Biochemist: The target is an HTH marR-type domain-containing protein: MKADNQLFNENCNTNRVDSETDSATVTPFESALGRLQCVLVARRTATNPEGVSWAQYDTLHFLRQFQPMIPSMIGEKLGFTRSKTSKILRSLKEKELIEQESGENDKRELVTRLSHKGLMFLQRAELSRHNMADIVASRMSQGEIAIFTELCNRASDLLYSETPVRHDD

The starting design is an 80-residue minibinder: GRPLTPAERRLERDLRPSKEAAEKVIAKGEAALLELEASGAPPEEVEKQREFFEELVESVMKAYKKGVAAAIRKYEEEQQ

Computed backbone of the complex, before any changes:
Amino acid sequence: MKADNQLFNENCNTNRVDSETDSATVTPFESALGRLQCVLVARRTATNPEGVSWAQYDTLHFLRQFQPMIPSMIGEKLGFTRSKTSKILRSLKEKELIEQESGENDKRELVTRLSHKGLMFLQRAELSRHNMADIVASRMSQGEIAIFTELCNRASDLLYSETPVRHDD
Amino acid sequence: GRPLTPAERRLERDLRPSKEAAEKVIAKGEAALLELEASGAPPEEVEKQREFFEELVESVMKAYKKGVAAAIRKYEEEQQ
């Protein structure tokens, strides 16, 4: 089941502007933030045809760095329950982004590695982030980039600190 | 060659981050393709990844060229 995406519309058209009705109750800052968010979501969708969630992405990224791993260690290191870990790994295997094989000492525990398709996904995600940053910065001075970076970090920290903690159970 | 004018120096300084970014994307793409080949990926998948990287490079180069064109127009307007 997909997560509730009421905040985003994947069909958002950034070239359509219907602004005649937002003068008194929507600040320019709120409007700008919403437009940027919509564009960022659209670009992530275009580079994520596999439908990889953030938790799945974190798992792939962790495997690239620390593979091979067994599921219990993956769950422990990433702070997932056993149920969440099993669901993530099953989905990644169905997407062919990981490979699993029986362990030498315990055939029930599956040694998990990143597949070549999983590597391709991580490479695309990394380079797409670089490309997006390069496009934005192409029309900014060095000073504008430095200020924007600081403000983005500050906004991210504020929004993260105000996000309720989620638990699978 | 002659020394750059102040406007030309500012232009070069303002565009340097985009030029360096394009160079990094090219280098990162080449390293990624080598890594993918080393992982045992089939040649057809390596080619698909190469095509993706080429599109990213084109996007960065297009943005860079637009920035250069805009800066040159501004420079020419200042010389009137």
């Amino acid at each position: 089941m997909k997560a509730d995406n009421q905040l985003f519309n994947e069909n958002c058209n950034t070239n359509r502007v219907d602004s005649e009705t937002d003068s008194a109750t929507v600040t320019p800052f709120e409007s700008a933030l919403g437009r940027l968010q919509c564009v960022l979501v659209a670009r992530r969708t275009a580079t994520n045809p596999e439908g990889v969630s953030w938790a799945q992405y974190d798992t792939l990224h962790f495997l690239r760095q620390f593979q091979p791993m067994i599921p219990s260690m993956i769950g422990e290191k990433l702070g997932f329950t056993r149920s969440k870990t099993s669901k993530i790994l099953r989905s990644l295997k169905e997407k062919e982004l990981i490979e699993q094989e029986s362990g030498e000492n315990d055939k029930r525990e599956l040694v998990t590695r990143l597949s070549h398709k999983g590597l391709m996904f991580l490479q695309r995600a990394e380079l797409s982030r670089h490309n997006m940053a390069d496009i934005v910065a192409s029309r900014m001075s060095q000073g504008e980039i430095a200020i924007f970076t600081e403000l983005c970090n500050r906004a991210s920290d504020l929004l993260y600190s105000e996000t309720p903690v989620r638990h699978d159970d | 060659g002659r020394p750059l004018t102040p406007a030309e120096r500012r232009l070069e300084r303002d565009l340097r981050p985009s030029k360096e970014a394009a160079e990094k994307v090219i280098a990162k793409g080449e390293a990624a393709l080598l890594e993918l080949e080393a992982s045992g990926a089939p040649p057809e998948e390596v080619e698909k990844q190469r095509e993706f990287f080429e599109e990213l490079v084109e996007s960065v180069m297009k943005a860079y060229k637009k920035g250069v064109a805009a800066a040159i127009r501004k420079y020419e307007e200042e010389q009137q």

Where do they meet?

Structural biologist: The binder's two helices and connecting loop lie along a mostly helical stretch of the target, from His116 to Ile145, and also reach target Arg64. All structures and binding outcomes here are computed, not measured.

Biochemist: What does the binder substitution Pro17Val do?

Structural biologist: Pro17, in the first helix, grazes target Gln142 and Ile145. The variant is predicted to bind better and becomes the baseline for the next step. Val17 packs against that glutamine, although binder Ala21 and Pro42 loosen their contacts. Replacing proline may also steady the helix.

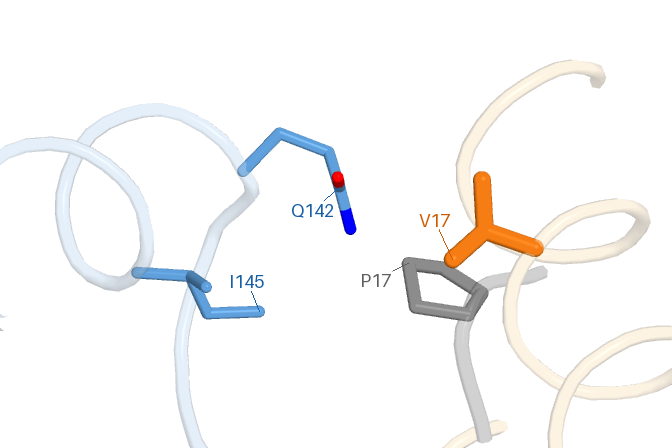
Pro17Val beside target Gln142 and Ile145, with the old side chain gray, the new one orange and target residues blue. Throughout, dashed lines are the polar contacts of just the one model drawn; a bond that most other predictions lack is treated as absent in the text.

Biochemist: And Arg13Pro + Ala32Phe?

Structural biologist: In the first helix, Arg13 brushes target Gln142, while Ala32 rests against target Gln123 with a backbone hydrogen bond. Predicted binding is far worse, so the baseline stays. No reliable pose emerges; proline could distort the helix, or phenylalanine could crowd a close contact.

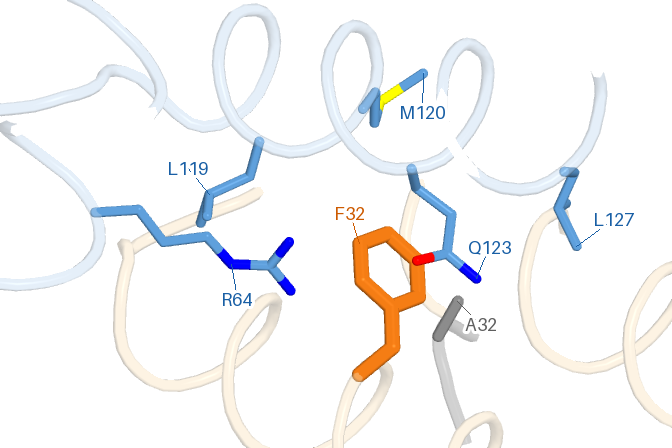
Ala32Phe with target Leu119, Gln123 and Leu127.

Biochemist: What about Arg13His + Lys28Pro + Ser39Gln?

Structural biologist: Along the first helix, Arg13 grazes target Gln142, Lys28 lies against target His130, and Ser39 hydrogen-bonds to target His116. This variant is predicted to bind much worse and is dropped. Its placement is uncertain. A mid-helix proline is a plausible cause, though not isolated here.

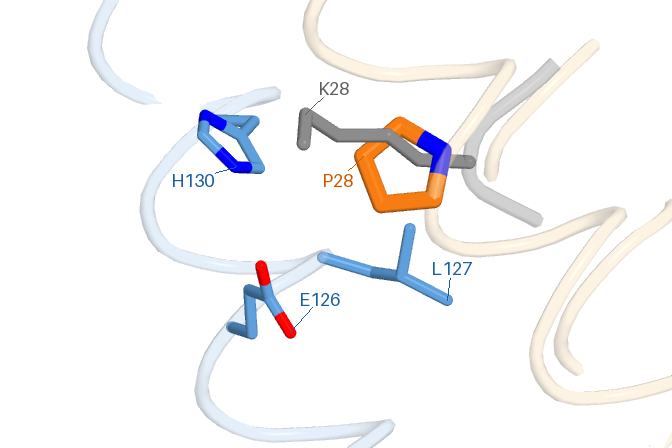
Lys28Pro overlaid on the baseline pose, near target Glu126, Leu127 and His130.

Biochemist: How does Ala41Gly + Glu45Tyr + Glu55Asp fare?

Structural biologist: Loop residue Ala41 contacts target His116. In the second helix, Glu45 meets target Met120, and Glu55 has no steady partner. The prediction is far worse binding, so we keep the baseline. There is no dependable pose, but glycine may loosen the loop and aspartate may weaken the helix.

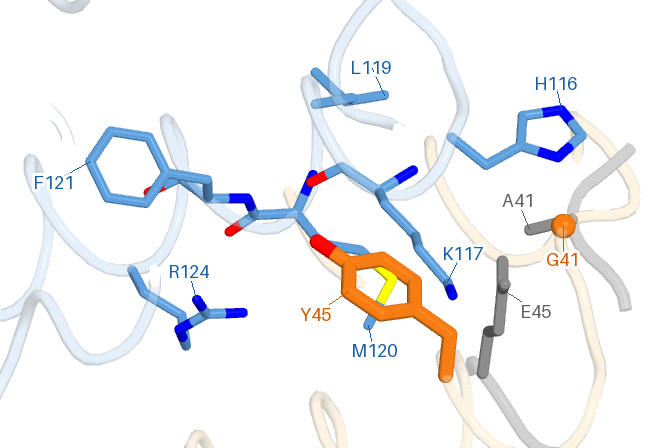
Ala41Gly + Glu45Tyr overlaid on the baseline pose, near target His116 and Met120.

Biochemist: And Gly40Ser + Ala63Ser?

Structural biologist: Gly40 skims target His116 from the loop, and Ala63 packs against target Ile135 from the second helix. The pair is predicted to bind far worse and is discarded. Its contacts are unresolved. The turn may need glycine's flexibility, or a hydroxyl may suit the nonpolar isoleucine poorly.

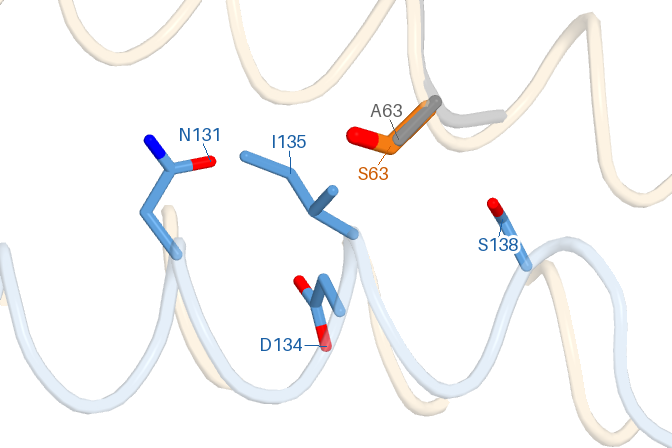
Ala63Ser overlaid on the baseline pose, near target Asp134 and Ile135.

Biochemist: What about Ala63Gln alone?

Structural biologist: That replaces the same methyl group against target Ile135. Predicted binding is much worse, so alanine stays. No convincing pose remains. Together with the previous step, this suggests that the position favors a small, nonpolar side chain.

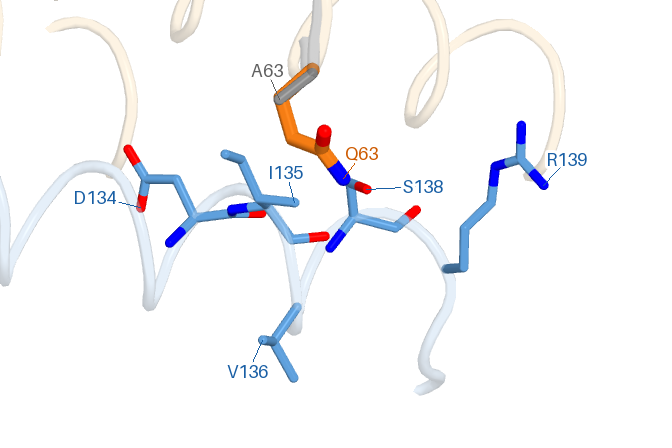
Ala63Gln overlaid on the baseline pose, near target Ile135 and Ser138.

Biochemist: What happens with Gly40Ile + Lys66Glu?

Structural biologist: Gly40 lightly touches target His116, as second-helix Lys66 does target Ser138 and Arg139. The variant is predicted to bind far worse and is set aside. It cannot be placed reliably. Glutamate might have complemented the arginine, but both variants lacking Gly40 fare poorly, so the turn is a suspect.

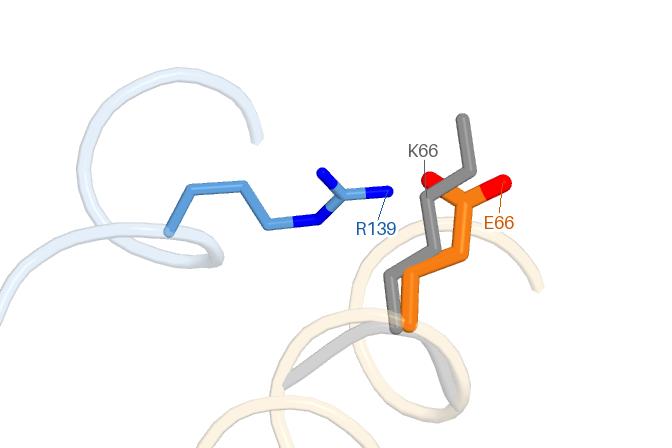
Lys66Glu overlaid on the baseline pose, near target Arg139.

Biochemist: And Ser59Thr?

Structural biologist: Ser59, in the second helix, hydrogen-bonds to target Asn131. Threonine is predicted to make binding far worse, so serine stays. Thr59 only grazes the asparagine, and binder Ala63 loses its packing against target Ile135. The added methyl probably disturbs a close fit between the helices.

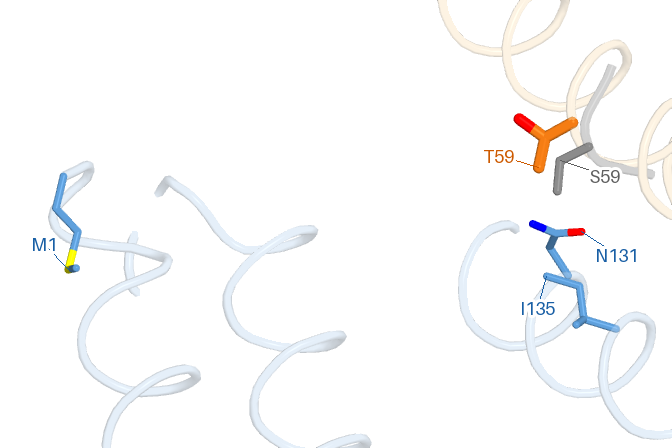
Ser59Thr with target Asn131 and Ile135.

Biochemist: How about Ala32Lys + Gln49Arg?

Structural biologist: Both original residues hydrogen-bond with target Gln123. From the second helix, Gln49 also bonds to the backbone of target Met120 and packs against it and target Arg124. This pair is predicted to bind much worse and is dropped. The pose is uncertain; two long, positive side chains may fit badly near the target's arginines.

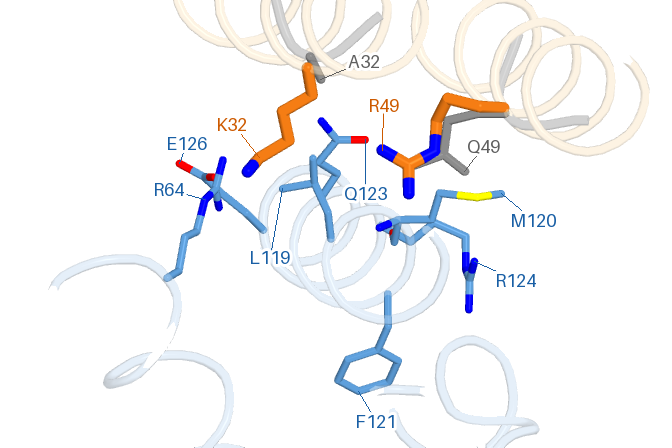
Ala32Lys + Gln49Arg overlaid on the baseline pose, near target Arg64, Met120, Gln123 and Arg124.

Biochemist: What does Ala22Ser + Pro42Tyr do?

Structural biologist: First-helix Ala22 brushes target Asp134, and loop residue Pro42 brushes target His116. The variant is predicted to bind better and becomes the baseline. Both contacts stay marginal, but binder Glu45 gains a hydrogen bond to target His116, and binder Lys48 packs against target Met120. The benefit may be indirect, and neither substitution can claim it alone.

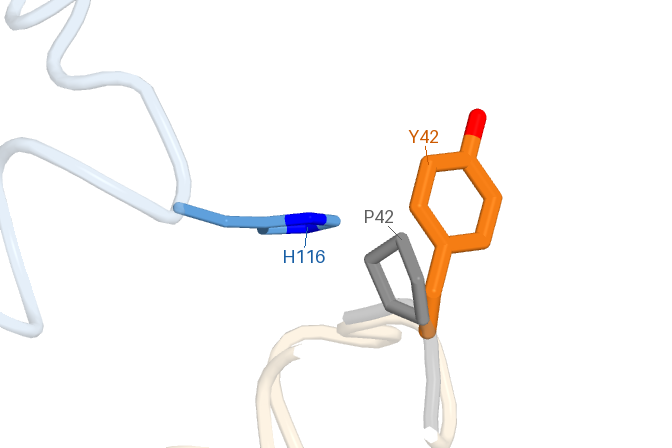
Pro42Tyr with target His116.

Biochemist: And Glu35Asp + Glu45Phe + Gln49His?

Structural biologist: First-helix Glu35 forms a salt bridge with target Arg64 and contacts target Leu119 and Gln123. Glu45 and Gln49 both lie against target Met120, hydrogen-bonding to target His116 and Gln123 respectively. Predicted binding is far worse, leaving the baseline unchanged. No trustworthy pose emerges, perhaps because several polar contacts are disrupted together.

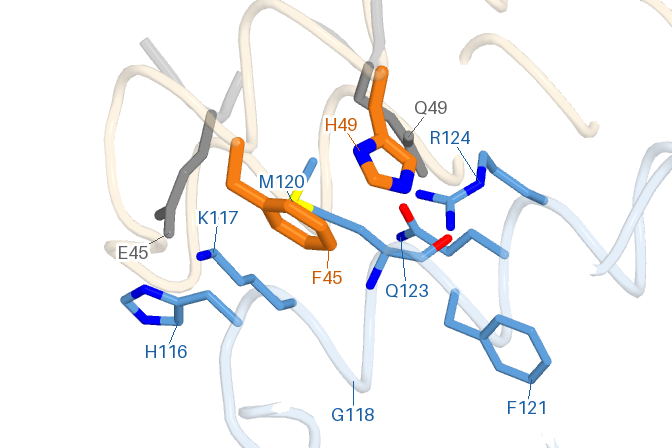
Glu45Phe + Gln49His overlaid on the baseline pose, near target His116, Met120 and Gln123.

Biochemist: What about Ala21Ser + Tyr42Pro + Gln49Leu?

Structural biologist: First-helix Ala21 grazes target Asp134, Tyr42 grazes target His116, and Gln49 hydrogen-bonds to target Met120 and Gln123. This combination is predicted to bind better and is carried forward. Ser21 hydrogen-bonds to the aspartate, the restored Pro42 packs against the histidine, and Leu49 lies against the methionine without glutamine's bonds. Binder Glu45 shifts to target Lys117, while binder Arg13 and Leu36 gain packing. The new hydrogen bond and a more hydrophobic partner for methionine may both help.

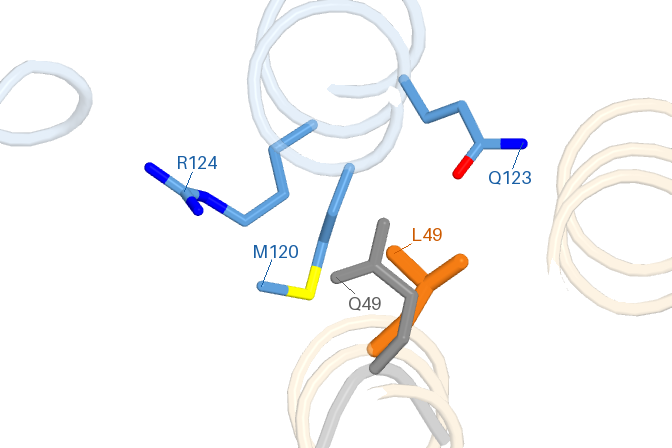
Gln49Leu with target Met120, Gln123 and Arg124.

Biochemist: How does Ser22Thr + Ala32Ser + Glu45Asp fare?

Structural biologist: Ser22 skims target Asp134, Ala32 sits against target Gln123, and Glu45 contacts target Lys117. The variant is predicted to bind about equally well, so the baseline stays. Ser32 preserves alanine's contacts, and Thr22 has no steady partner. Binder Asp45 and Lys28 form salt bridges with target Lys117 and Glu126 respectively, but packing is lost at target His130 and Asp134. Gains and losses may cancel.

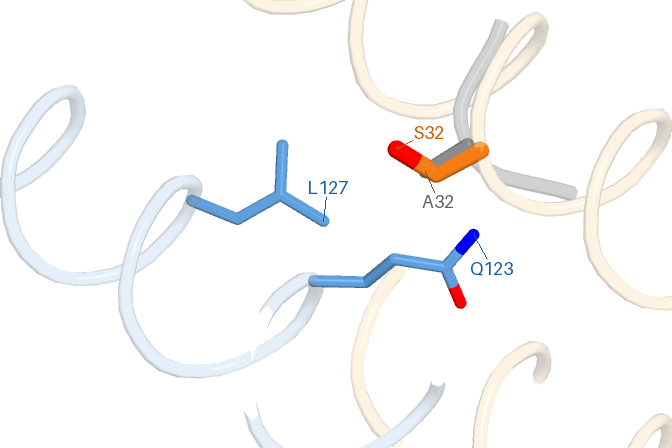
Ala32Ser with target Gln123 and Leu127.

Biochemist: And Lys24Leu + Leu56Ile?

Structural biologist: First-helix Lys24 has no lasting target contact, while second-helix Leu56 packs against target Leu127 and Asn131. The pair is predicted to bind better and becomes the baseline. Leu24 also lacks a partner, and Ile56 keeps only the asparagine, so the contacts don't explain the gain.

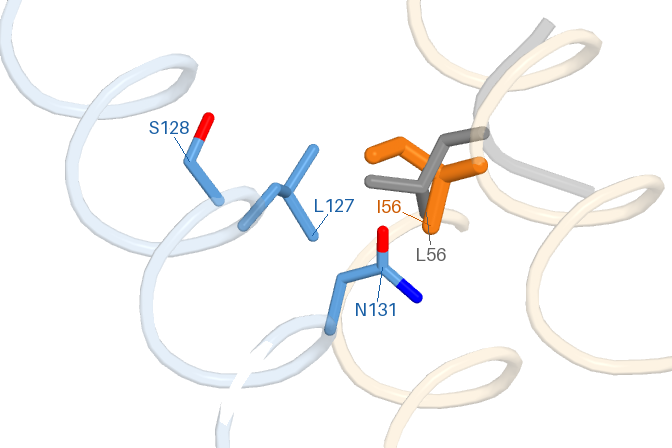
Leu56Ile with target Leu127, Ser128 and Asn131.

Biochemist: What does Glu35Ile do?

Structural biologist: Glu35 pairs with target Arg64, hydrogen-bonds to target Gln123 and rests against target Leu119. The variant is predicted to bind far worse, so glutamate stays. No reliable pose remains. Isoleucine can make neither polar interaction, and the earlier aspartate variant hints that reach matters alongside charge.

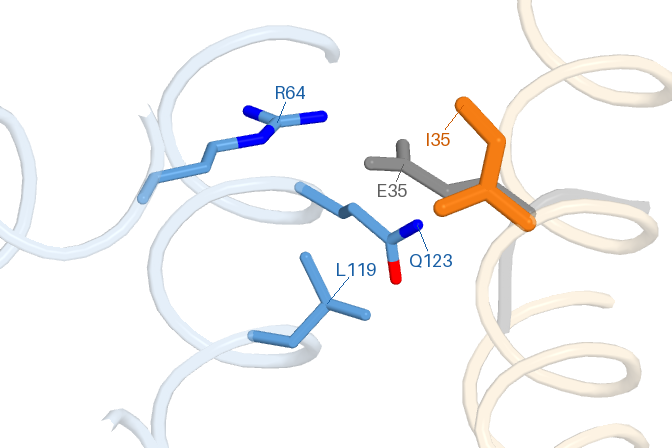
Glu35Ile overlaid on the baseline pose, near target Arg64, Leu119 and Gln123.

Biochemist: What about Val25Gln + Leu49Ile?

Structural biologist: First-helix Val25 packs against target His130 and Asp134, and Leu49 against target Met120 and Gln123. Predicted binding is much worse, and neither substitution is kept. The new contacts are uncertain. Glutamine may be too long or polar there, or isoleucine's branching may fit poorly.

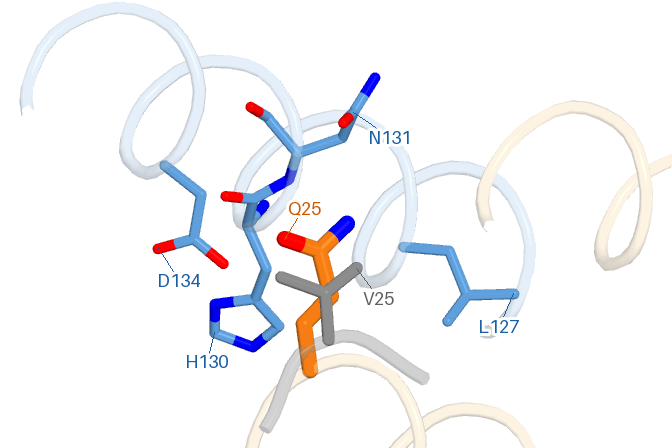
Val25Gln with target His130 and Asp134.

Biochemist: And Leu36Phe + Phe52Gln + Arg73Glu?

Structural biologist: First-helix Leu36 contacts target Leu119 and Met120. In the second helix, Phe52 lies against target Arg124 and Leu127, and Arg73 sits near the like-charged target Arg139. The variant is predicted to bind far worse and is discarded. It has no dependable pose; disrupted hydrophobic packing may outweigh any relief of repulsion.

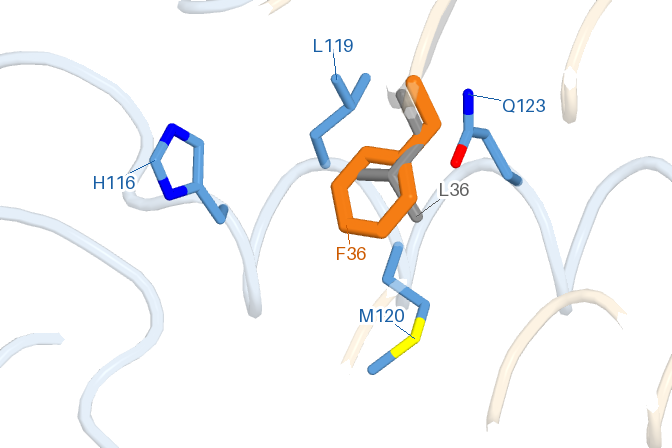
Leu36Phe overlaid on the baseline pose, near target Leu119 and Met120.

Biochemist: Which design comes out best overall?

Structural biologist: The one carrying Pro17Val + Ala21Ser + Ala22Ser + Lys24Leu + Gln49Leu + Leu56Ile. It is predicted to bind far better than the start, with a confidently modelled interface: GRPLTPAERRLERDLRVSKESSELVIAKGEAALLELEASGAPPEEVEKLREFFEEIVESVMKAYKKGVAAAIRKYEEEQQ

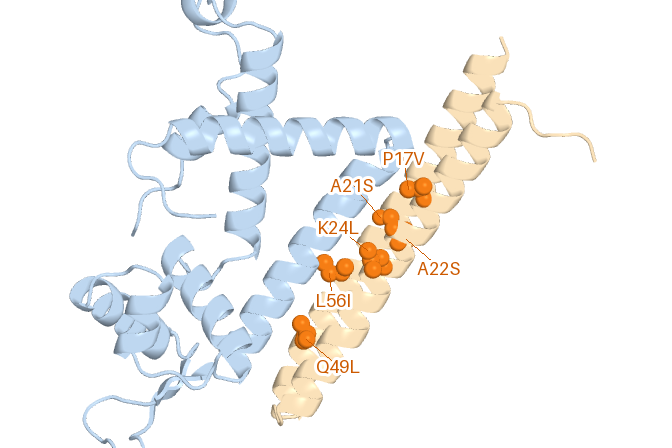
The final complex, with the target pale blue, the binder pale orange and side chains that differ from the start as orange spheres.

Biochemist: So what does this target want from a binder?

Structural biologist: The predictions favor close packing with well-placed polar contacts. Single substitutions give the clearest evidence: binder Glu35 to reach target Arg64 and Gln123, Ser59 to bond with target Asn131, a small Ala63 against target Ile135, and valine over proline at binder position 17.

Combined substitutions give more tentative support to binder Leu36 and Leu49 around target Met120, Phe52 against target Arg124 and Leu127, Val25 against target His130, and Ser21 bonding to target Asp134. They also favor alanine or serine at binder position 32, beside target Gln123.

The predictions argue against adding bulk at binder positions 32, 59 and 63 and, less certainly, against putting proline in the first helix or replacing the loop's Gly40. Even a change as modest as serine to threonine can sharply weaken predicted binding.